The target is a bacterial macro domain-containing protein.

Target sequence: MITYTQGNLLADKAEALVNTVNCVGVMGKGIALAFREAFPLNYKLYRAACAAGEVQPGKLFIVSDFNLFYGQKRIINFPTKTDWRKPSQYEYVESGLKALVGHLNANPVATLALPALGCGNGGLNWERVKEMIESQLGDLPAAISVYEPA

Starting binder: DKKGKILFLKYNYLKLYREAVQELIDDFEEKLKTGKASPSTKAKLKAAKKVYKIVEKQIAEIEKNEAFRKYYEKHKDTNPTKEILKKAKYFPLR

Co-folded model of the target and the binder:
């Protein structure tokens, strides 16, 4: 079941959190910087994976991490850009959502929180991305909270 | 054997986590030293240092465990990083 909300995704009580990333290893501003500071092991391992060429559109990079205030989380790093200087692409969101469905089917969670994939600094149209999210994730058994663009 | 392996994986996870927290502490301290800190930097640094102490305590407790020590001696030269990532949801800091 998909529910739409607003606010701080980092504070969501969900078992798994989706973090939109580039493939070059930068979490420099906004929610990305907040993720970096809240989940430092995720950032450390994400950077190493990027340096090794292991982070690519259509492939998820997943780390279990811990924050004193938010608890233990499955962090699902979802590439929506190849480089932080370039825009997001609908193709990356589509292939990433396919990978996410595959991961969740193999490794279920009761609850998931995800952002408006590629819509902020990525420049993608929210209404179109919303349709993609509903199309791919709508039949999953997990309770899914989607954080709308501000 | 099974208990020792679980503790060995948790131990290596906690060591990676400690390294990541130390890097975060270093970053916050540099921001404070160079005047690049935000209003929240001091509070974040205090929280990171608290987490570091919790991790240190858990590492020390694992190091005292006999099942861990026995498994560690046989496997200390292995790199369990991929297995750690798959199982990390089983290693709460509490």
């Amino acid at each position: 079941m998909i529910t739409y909300t607003q606010g701080n995704l980092l504070a969501d009580k969900a078992e798994a959190l989706v973090n939109t990333v580039n493939c070059v290893g930068v979490m420099g501003k906004g929610i990305a910087l907040a993720f970096r500071e809240a989940f430092p092991l995720n950032y450390k391992l994400y950077r190493a994976a990027c340096a090794a060429g292991e982070v690519q559109p259509g492939k998820l990079f997943i780390v279990s991490d811990f924050n004193l205030f938010y608890g233990q989380k499955r962090i699902i790093n979802f590439p929506t850009k190849t480089d932080w200087r370039k825009p997001s692409q609908y193709e990356y969101v589509e292939s990433g959502l396919k990978a996410l469905v595959g991961h969740l089917n193999a490794n279920p969670v009761a609850t998931l929180a995800l952002p408006a994939l590629g819509c902020g600094n990525g420049g993608l149209n929210w209404e179109r991305v919303k349709e993609m999210i509903e199309s791919q994730l709508g039949d999953l058994p997990a309770a899914i909270s989607v954080y709308e663009p501000a | 054997d099974k208990k020792g392996k679980i503790l060995f994986l948790k131990y290596n996870y906690l060591k990676l986590y400690r390294e990541a927290v130390q890097e975060l502490i270093d970053d916050f301290e540099e921001k404070l030293k160079t005047g690049k800190a935000s209003p929240s930097t001091k509070a974040k640094l205090k929280a990171a240092k608290k987490v570091y102490k919790i991790v240190e305590k858990q590492i020390a407790e694992i190091e005292k465990n006999e099942a861990f020590r026995k498994y560690y001696e046989k496997h200390k030269d292995t790199n369990p990083t991929k297995e750690i990532l798959k199982k990390a949801k089983y290693f709460p800091l509490r």

Every structure and outcome here is predicted, and none is measured.

## Round 1

Binder Y17 touches target L41 and F66 and hydrogen-bonds to F66's backbone. Binder F28 meets target E37, while K89 has no steady partner. Do Y17F, F28Y and K89P improve binding?

No, predicted binding is worse. P89 reaches target I62 and R74, but Y28 only grazes E37, and F17 lacks the hydrogen-bonding hydroxyl, a plausible cost.

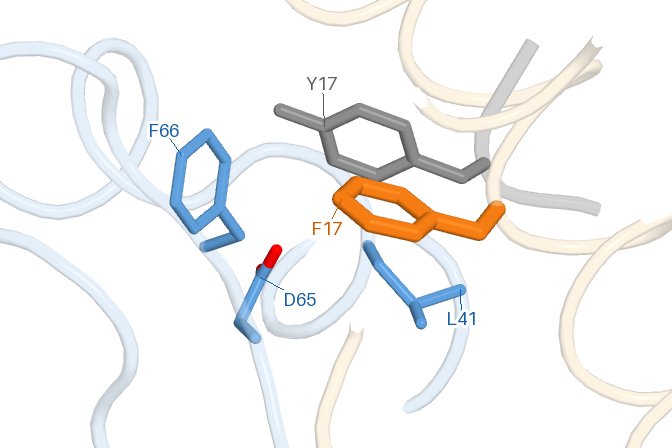
Y17F beside target L41, D65 and F66, with the old side chain gray, the new orange and the target blue. In every panel, a dashed line is a polar contact in that particular model; the text goes by what most predictions agree on, which may be fewer bonds.

## Round 2

Binder L24 rests on target E37 and P40, binder K44 pairs with E37, and binder L93 covers target F66. Might L24V, K44V and L93Y weaken binding?

Yes, the prediction is far weaker. No reliable pose emerges, so contacts cannot explain why.

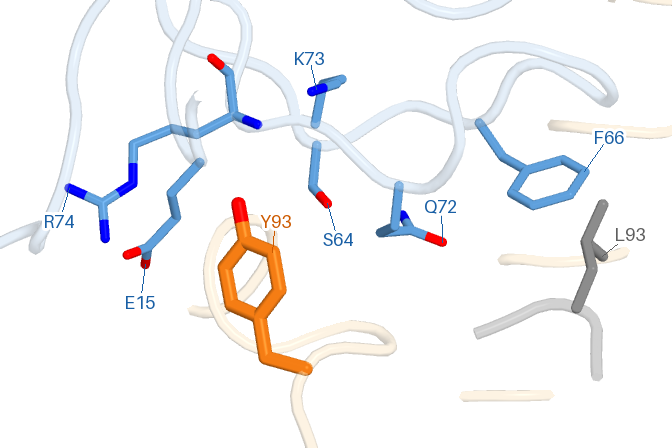
L93Y laid onto the parent's pose, near target S64, F66 and Q72.

## Round 3

Consider Y17H, N79D and K89D. Of these binder positions, only Y17 holds the target steadily, at L41 and F66. Does binding drop?

No, predicted binding climbs, and this becomes the parent. H17 keeps L41 and hydrogen-bonds to target D65, while D89, in a loop, forms a salt bridge with target R74. D79 stays unengaged. Either new polar pairing could explain the gain.

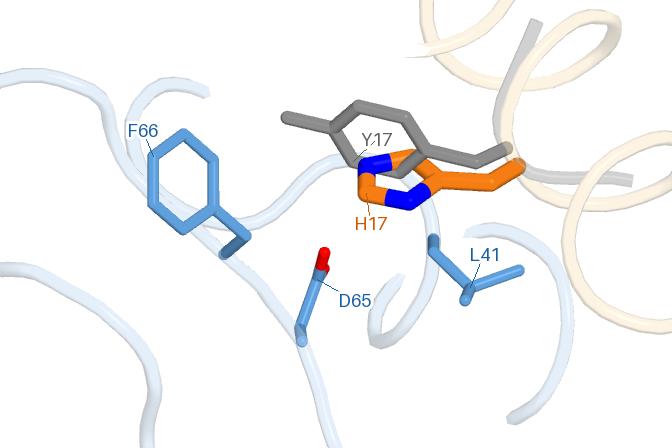
Y17H beside target L41, D65 and F66.

## Round 4

Binder I54, on helix 2, grazes target L68, while binder L9 and K87 lack steady contacts. Should we expect improvement from L9I, I54M and K87Y?

No, expect no meaningful change, so the parent stays. M54 reaches target F66 without evident benefit, and the other two remain unengaged.

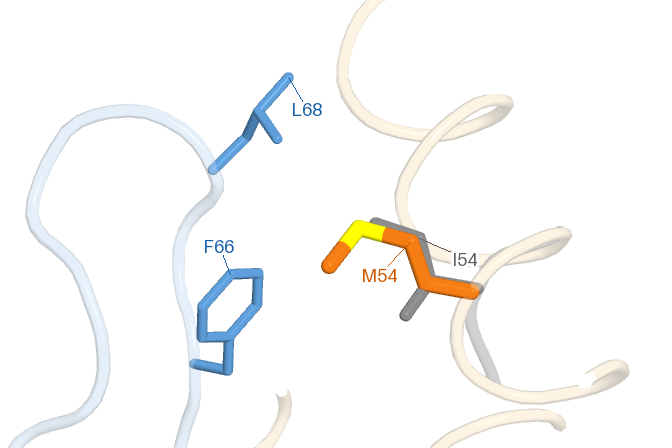
I54M beside target F66 and L68.

## Round 5

Binder L16 skims target L41, K44 and L45, L24 meets target E37 and P40, and D89 pairs with target R74. Is it true that L16E, L24A and D89P cost binding?

True, the predicted loss is large. E16 pairs with target K44, but binder E23 loses that partner. A24 keeps only P40, and P89 gives up the salt bridge. Those losses probably outweigh the new pairing.

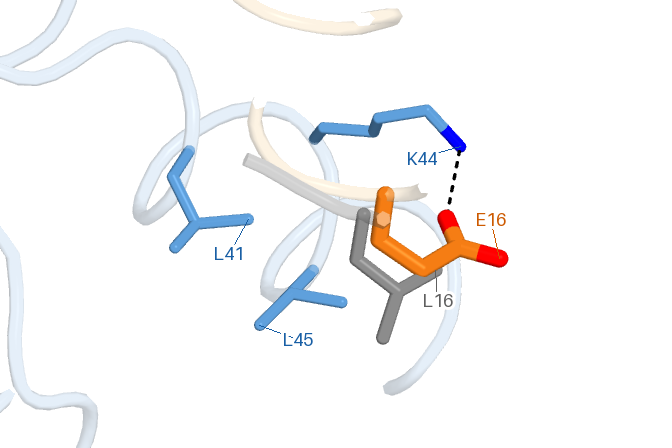
L16E beside target L41, K44 and L45.

## Round 6

Binder Y13 touches target L41 and hydrogen-bonds to the target's S64 backbone. Binder V51 and L93 contact target F66, and L93's backbone bonds to target Q72. Do Y13L, V51W and L93S improve binding?

No, modelled binding worsens. W51 spreads across target P40, F66, N67 and L68, but the pose shifts and binder positions 13, 17 and 93 lose their hydrogen bonds. Added bulk seems a poor replacement for them.

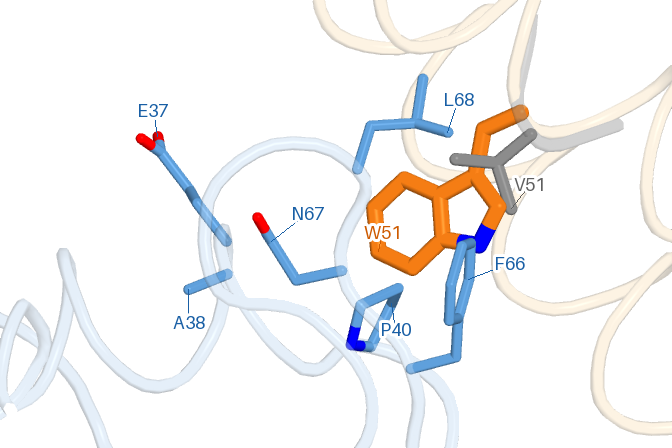
V51W among target P40, F66, N67 and L68.

## Round 7

On binder helix 1, E19 pairs with target K44, V21 brushes target P40, and F28 meets target E37. Might E19D, V21L and F28V make a weaker binder?

Yes, it is predicted to be weaker. D19 scarcely reaches K44, L21 adds little, and binder positions 24, 28 and 31 all lose E37. The shorter side chains may lack the necessary reach.

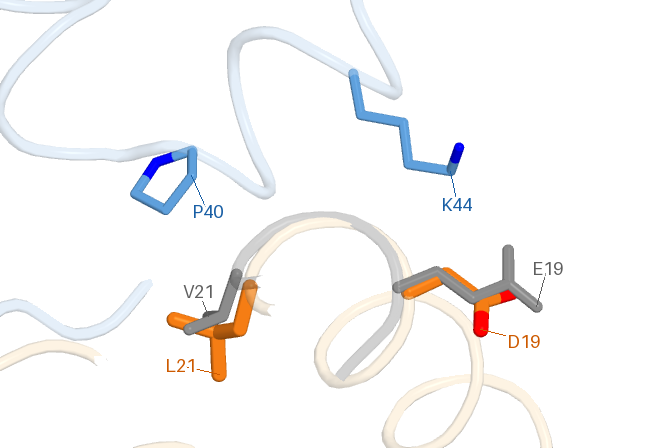
E19D and V21L beside target P40 and K44.

## Round 8

Binder A20 nestles against target P40, L41 and K44, D89 pairs with target R74, and F91 skims target Q72. Does binding drop with A20I, D89W and F91L?

Yes, predicted binding drops sharply. W89 makes a backbone hydrogen bond with target I62, but the pose shifts, and binder H17 and E23 lose their polar partners. Isoleucine may be too bulky at position 20, though the lost R74 pairing could also matter.

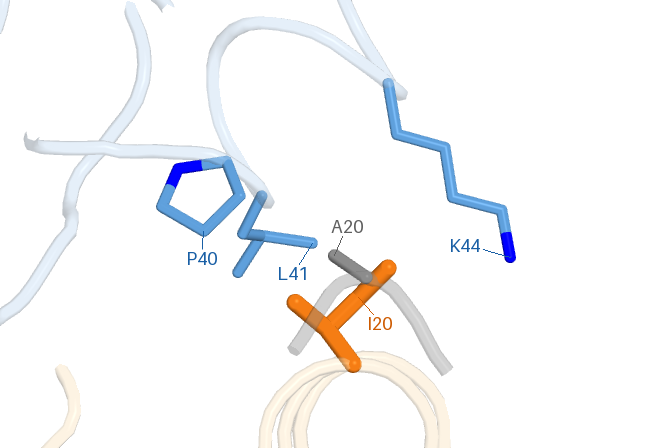
A20I against target P40, L41 and K44.

## Round 9

Binder A43 and E73 have no steady partners, and I54 still grazes target L68. Should we expect A43K, I54M and E73K to help?

Yes, improvement is expected, and all three carry forward. K43 lies against target F69 and M54 against target F66, while K73 stays free. Binder L85 also gains target L45, and D89 gains target I62. Since round 4 includes I54M without a gain, the lysines probably contribute, perhaps through K43's long chain covering an aromatic ring.

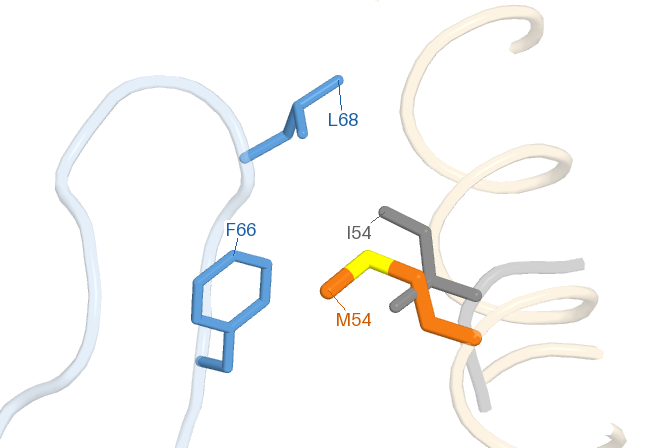
I54M near target F66 and L68.

## Round 10

In this parent, H17 touches target L41, L24 meets target E37 and P40, and P92 rests on target Q72. Is it true that H17Y, L24T and P92A sacrifice binding?

True, computed binding falls. Y17 regains its bond to target F66's backbone and A92 keeps Q72, but T24 only brushes its partners. Threonine's short reach is one suspect, and undoing round 3's histidine is another.

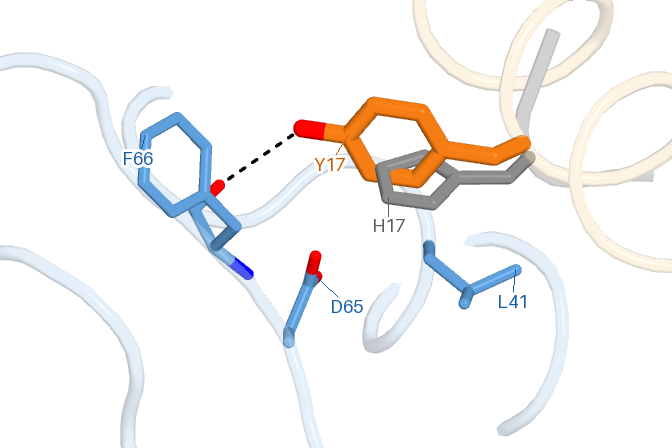
H17Y beside target L41, D65 and F66.

## Round 11

Binder E23 forms salt bridges with target K44 and R47, A47 sits against target L68 and F69, and R94 skims target F66. Do E23Y, A47R and R94V strengthen binding?

No, the prediction is far worse, with no trustworthy pose. Lost charge pairing and crowding at binder position 47 are possible causes, but no contacts confirm them.

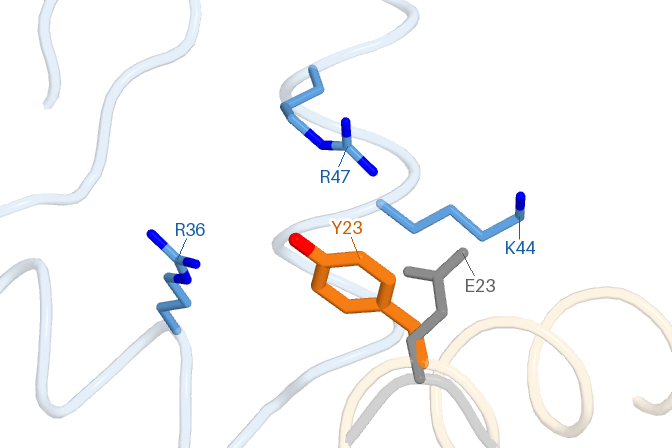
E23Y near target R36, K44 and R47.

## Round 12

Binder A47 meets target L68 and F69, and V51 meets target F66. Binder A88 touches target F61 and V63, bonding backbone to backbone with target S64. Might A47Y, V51I and A88I weaken binding?

Yes, it is modelled as much weaker. Y47 adds hydrogen bonds to target N67 and L68, but I51 trades F66 for L68, I88 leaves its partners for target R74, and binder K43 loses F69. Larger side chains plausibly spoil a close fit.

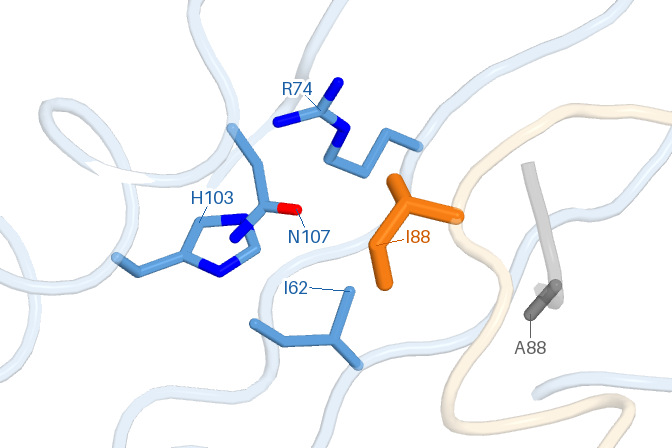
A88I near target I62, R74, H103 and N107, with the parent laid onto the new pose.

## Round 13

Binder Y13 holds target L41 and S64, A47 meets target L68 and F69, and L85, on helix 4, touches target L45 and A48. Does binding drop with Y13E, A47I and L85F?

Yes, predicted binding falls steeply. E13 loses the S64 hydrogen bond, I47 loses F69, and F85 exchanges L45 for target A49. The first two echo rounds 6 and 12, though no substitution is isolated.

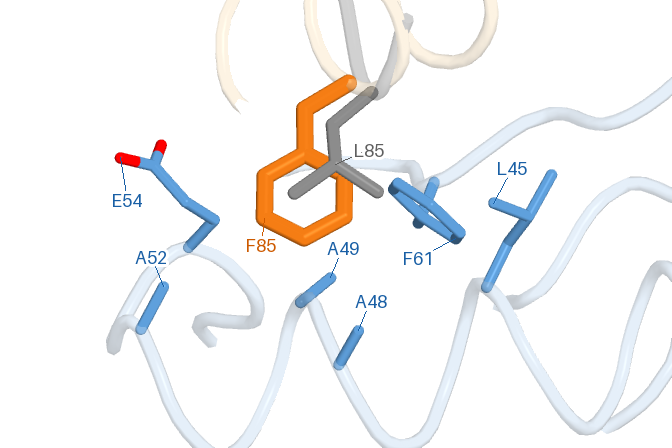
L85F beside target L45, A48, A49 and F61.

## Round 14

Binder A20 touches target P40 and K44, I84 grazes target L45, and L85 rests on target L45 and A48. Should we expect improvement from A20S, I84M and L85Y?

No, expect a large decline. S20 adds a hydrogen bond to target L41's backbone, but M84 is unengaged and Y85 loses A48. These modest changes do not fully explain the fall, though burying hydroxyls against nonpolar surface may be costly.

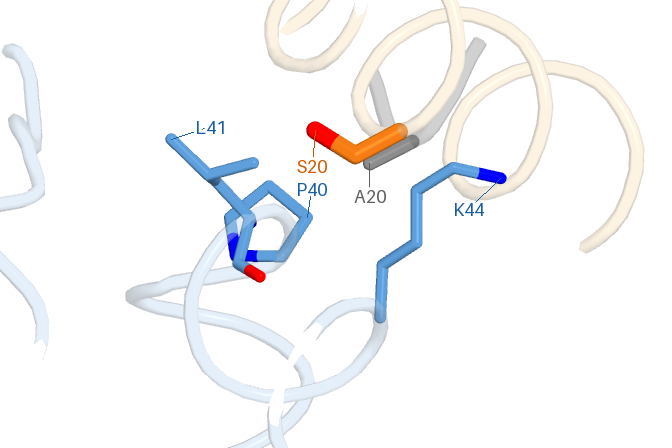
A20S against target P40, L41 and K44.

## Round 15

Binder L16 skims target L41, K44 and L45, L24 meets target E37 and P40, and Y90 has no steady partner. Is it true that L16E, L24K and Y90K cost binding?

False, predicted binding rises, and all three are kept. E16 pairs with target K44 and touches L45, K24 pairs with E37 while retaining P40, and K90 hydrogen-bonds to target N107. These appear to outweigh binder E23 losing K44 and binder F28 and K31 losing E37. L16E also appears in round 5's loss, so its companions evidently matter.

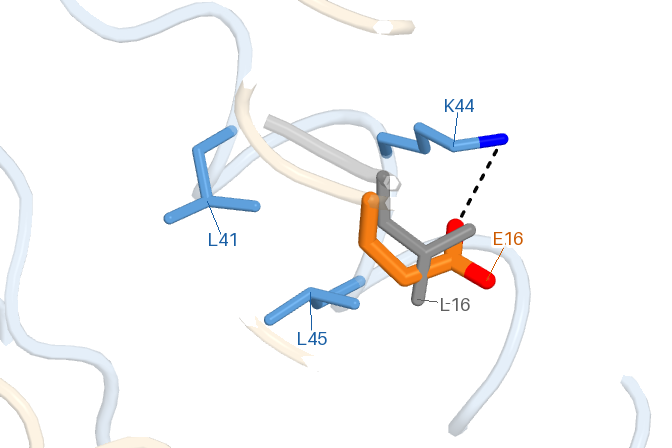
L16E near target L41, K44 and L45.

## What the predictions favor

The best design combines the substitutions of rounds 3, 9 and 15. It is predicted to bind far better than the start, with a confidently modelled interface.

Final binder: DKKGKILFLKYNYLKEHREAVQEKIDDFEEKLKTGKASPSTKKKLKAAKKVYKMVEKQIAEIEKNEAFRKYYKKHKDTDPTKEILKKADKFPLR

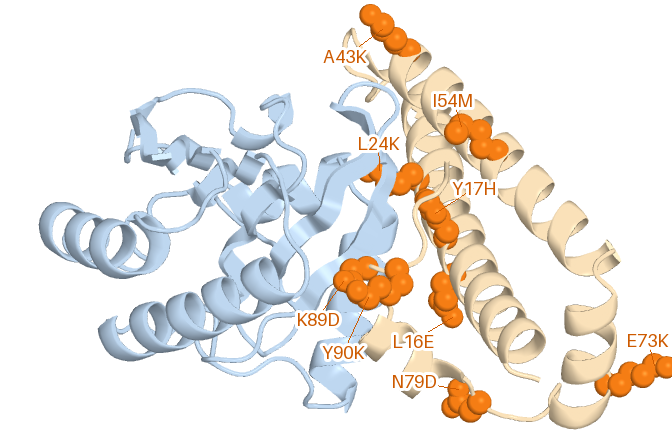
The final complex, with the target pale blue, the binder pale orange and side chains that differ from the start as orange spheres.

On binder helix 1, the predictions favor hydrogen-bonding rings at Y13 and H17 and a small A20, all around target L41. Long charged side chains complete this face: binder E16 and E19 for target K44, and binder K24 for target E37.

On helix 2, they favor a small A47 and the aliphatic surfaces of K43, K50, V51 and M54 against target F66, L68 and F69. Farther along, binder L85 fits target L45, A48, A49 and F61. Binder A88 and D89 make backbone bonds to target S64 and I62, with D89 no longer pairing with R74. Binder K90 reaches target N107, while binder P92 and L93 hold target Q72 and F66.

The predictions discourage enlarging binder positions 20, 47 and 88, shortening 19 or 24, replacing Y13, or putting an aromatic ring at 85. Because the substitutions come in groups, each preference remains an inference.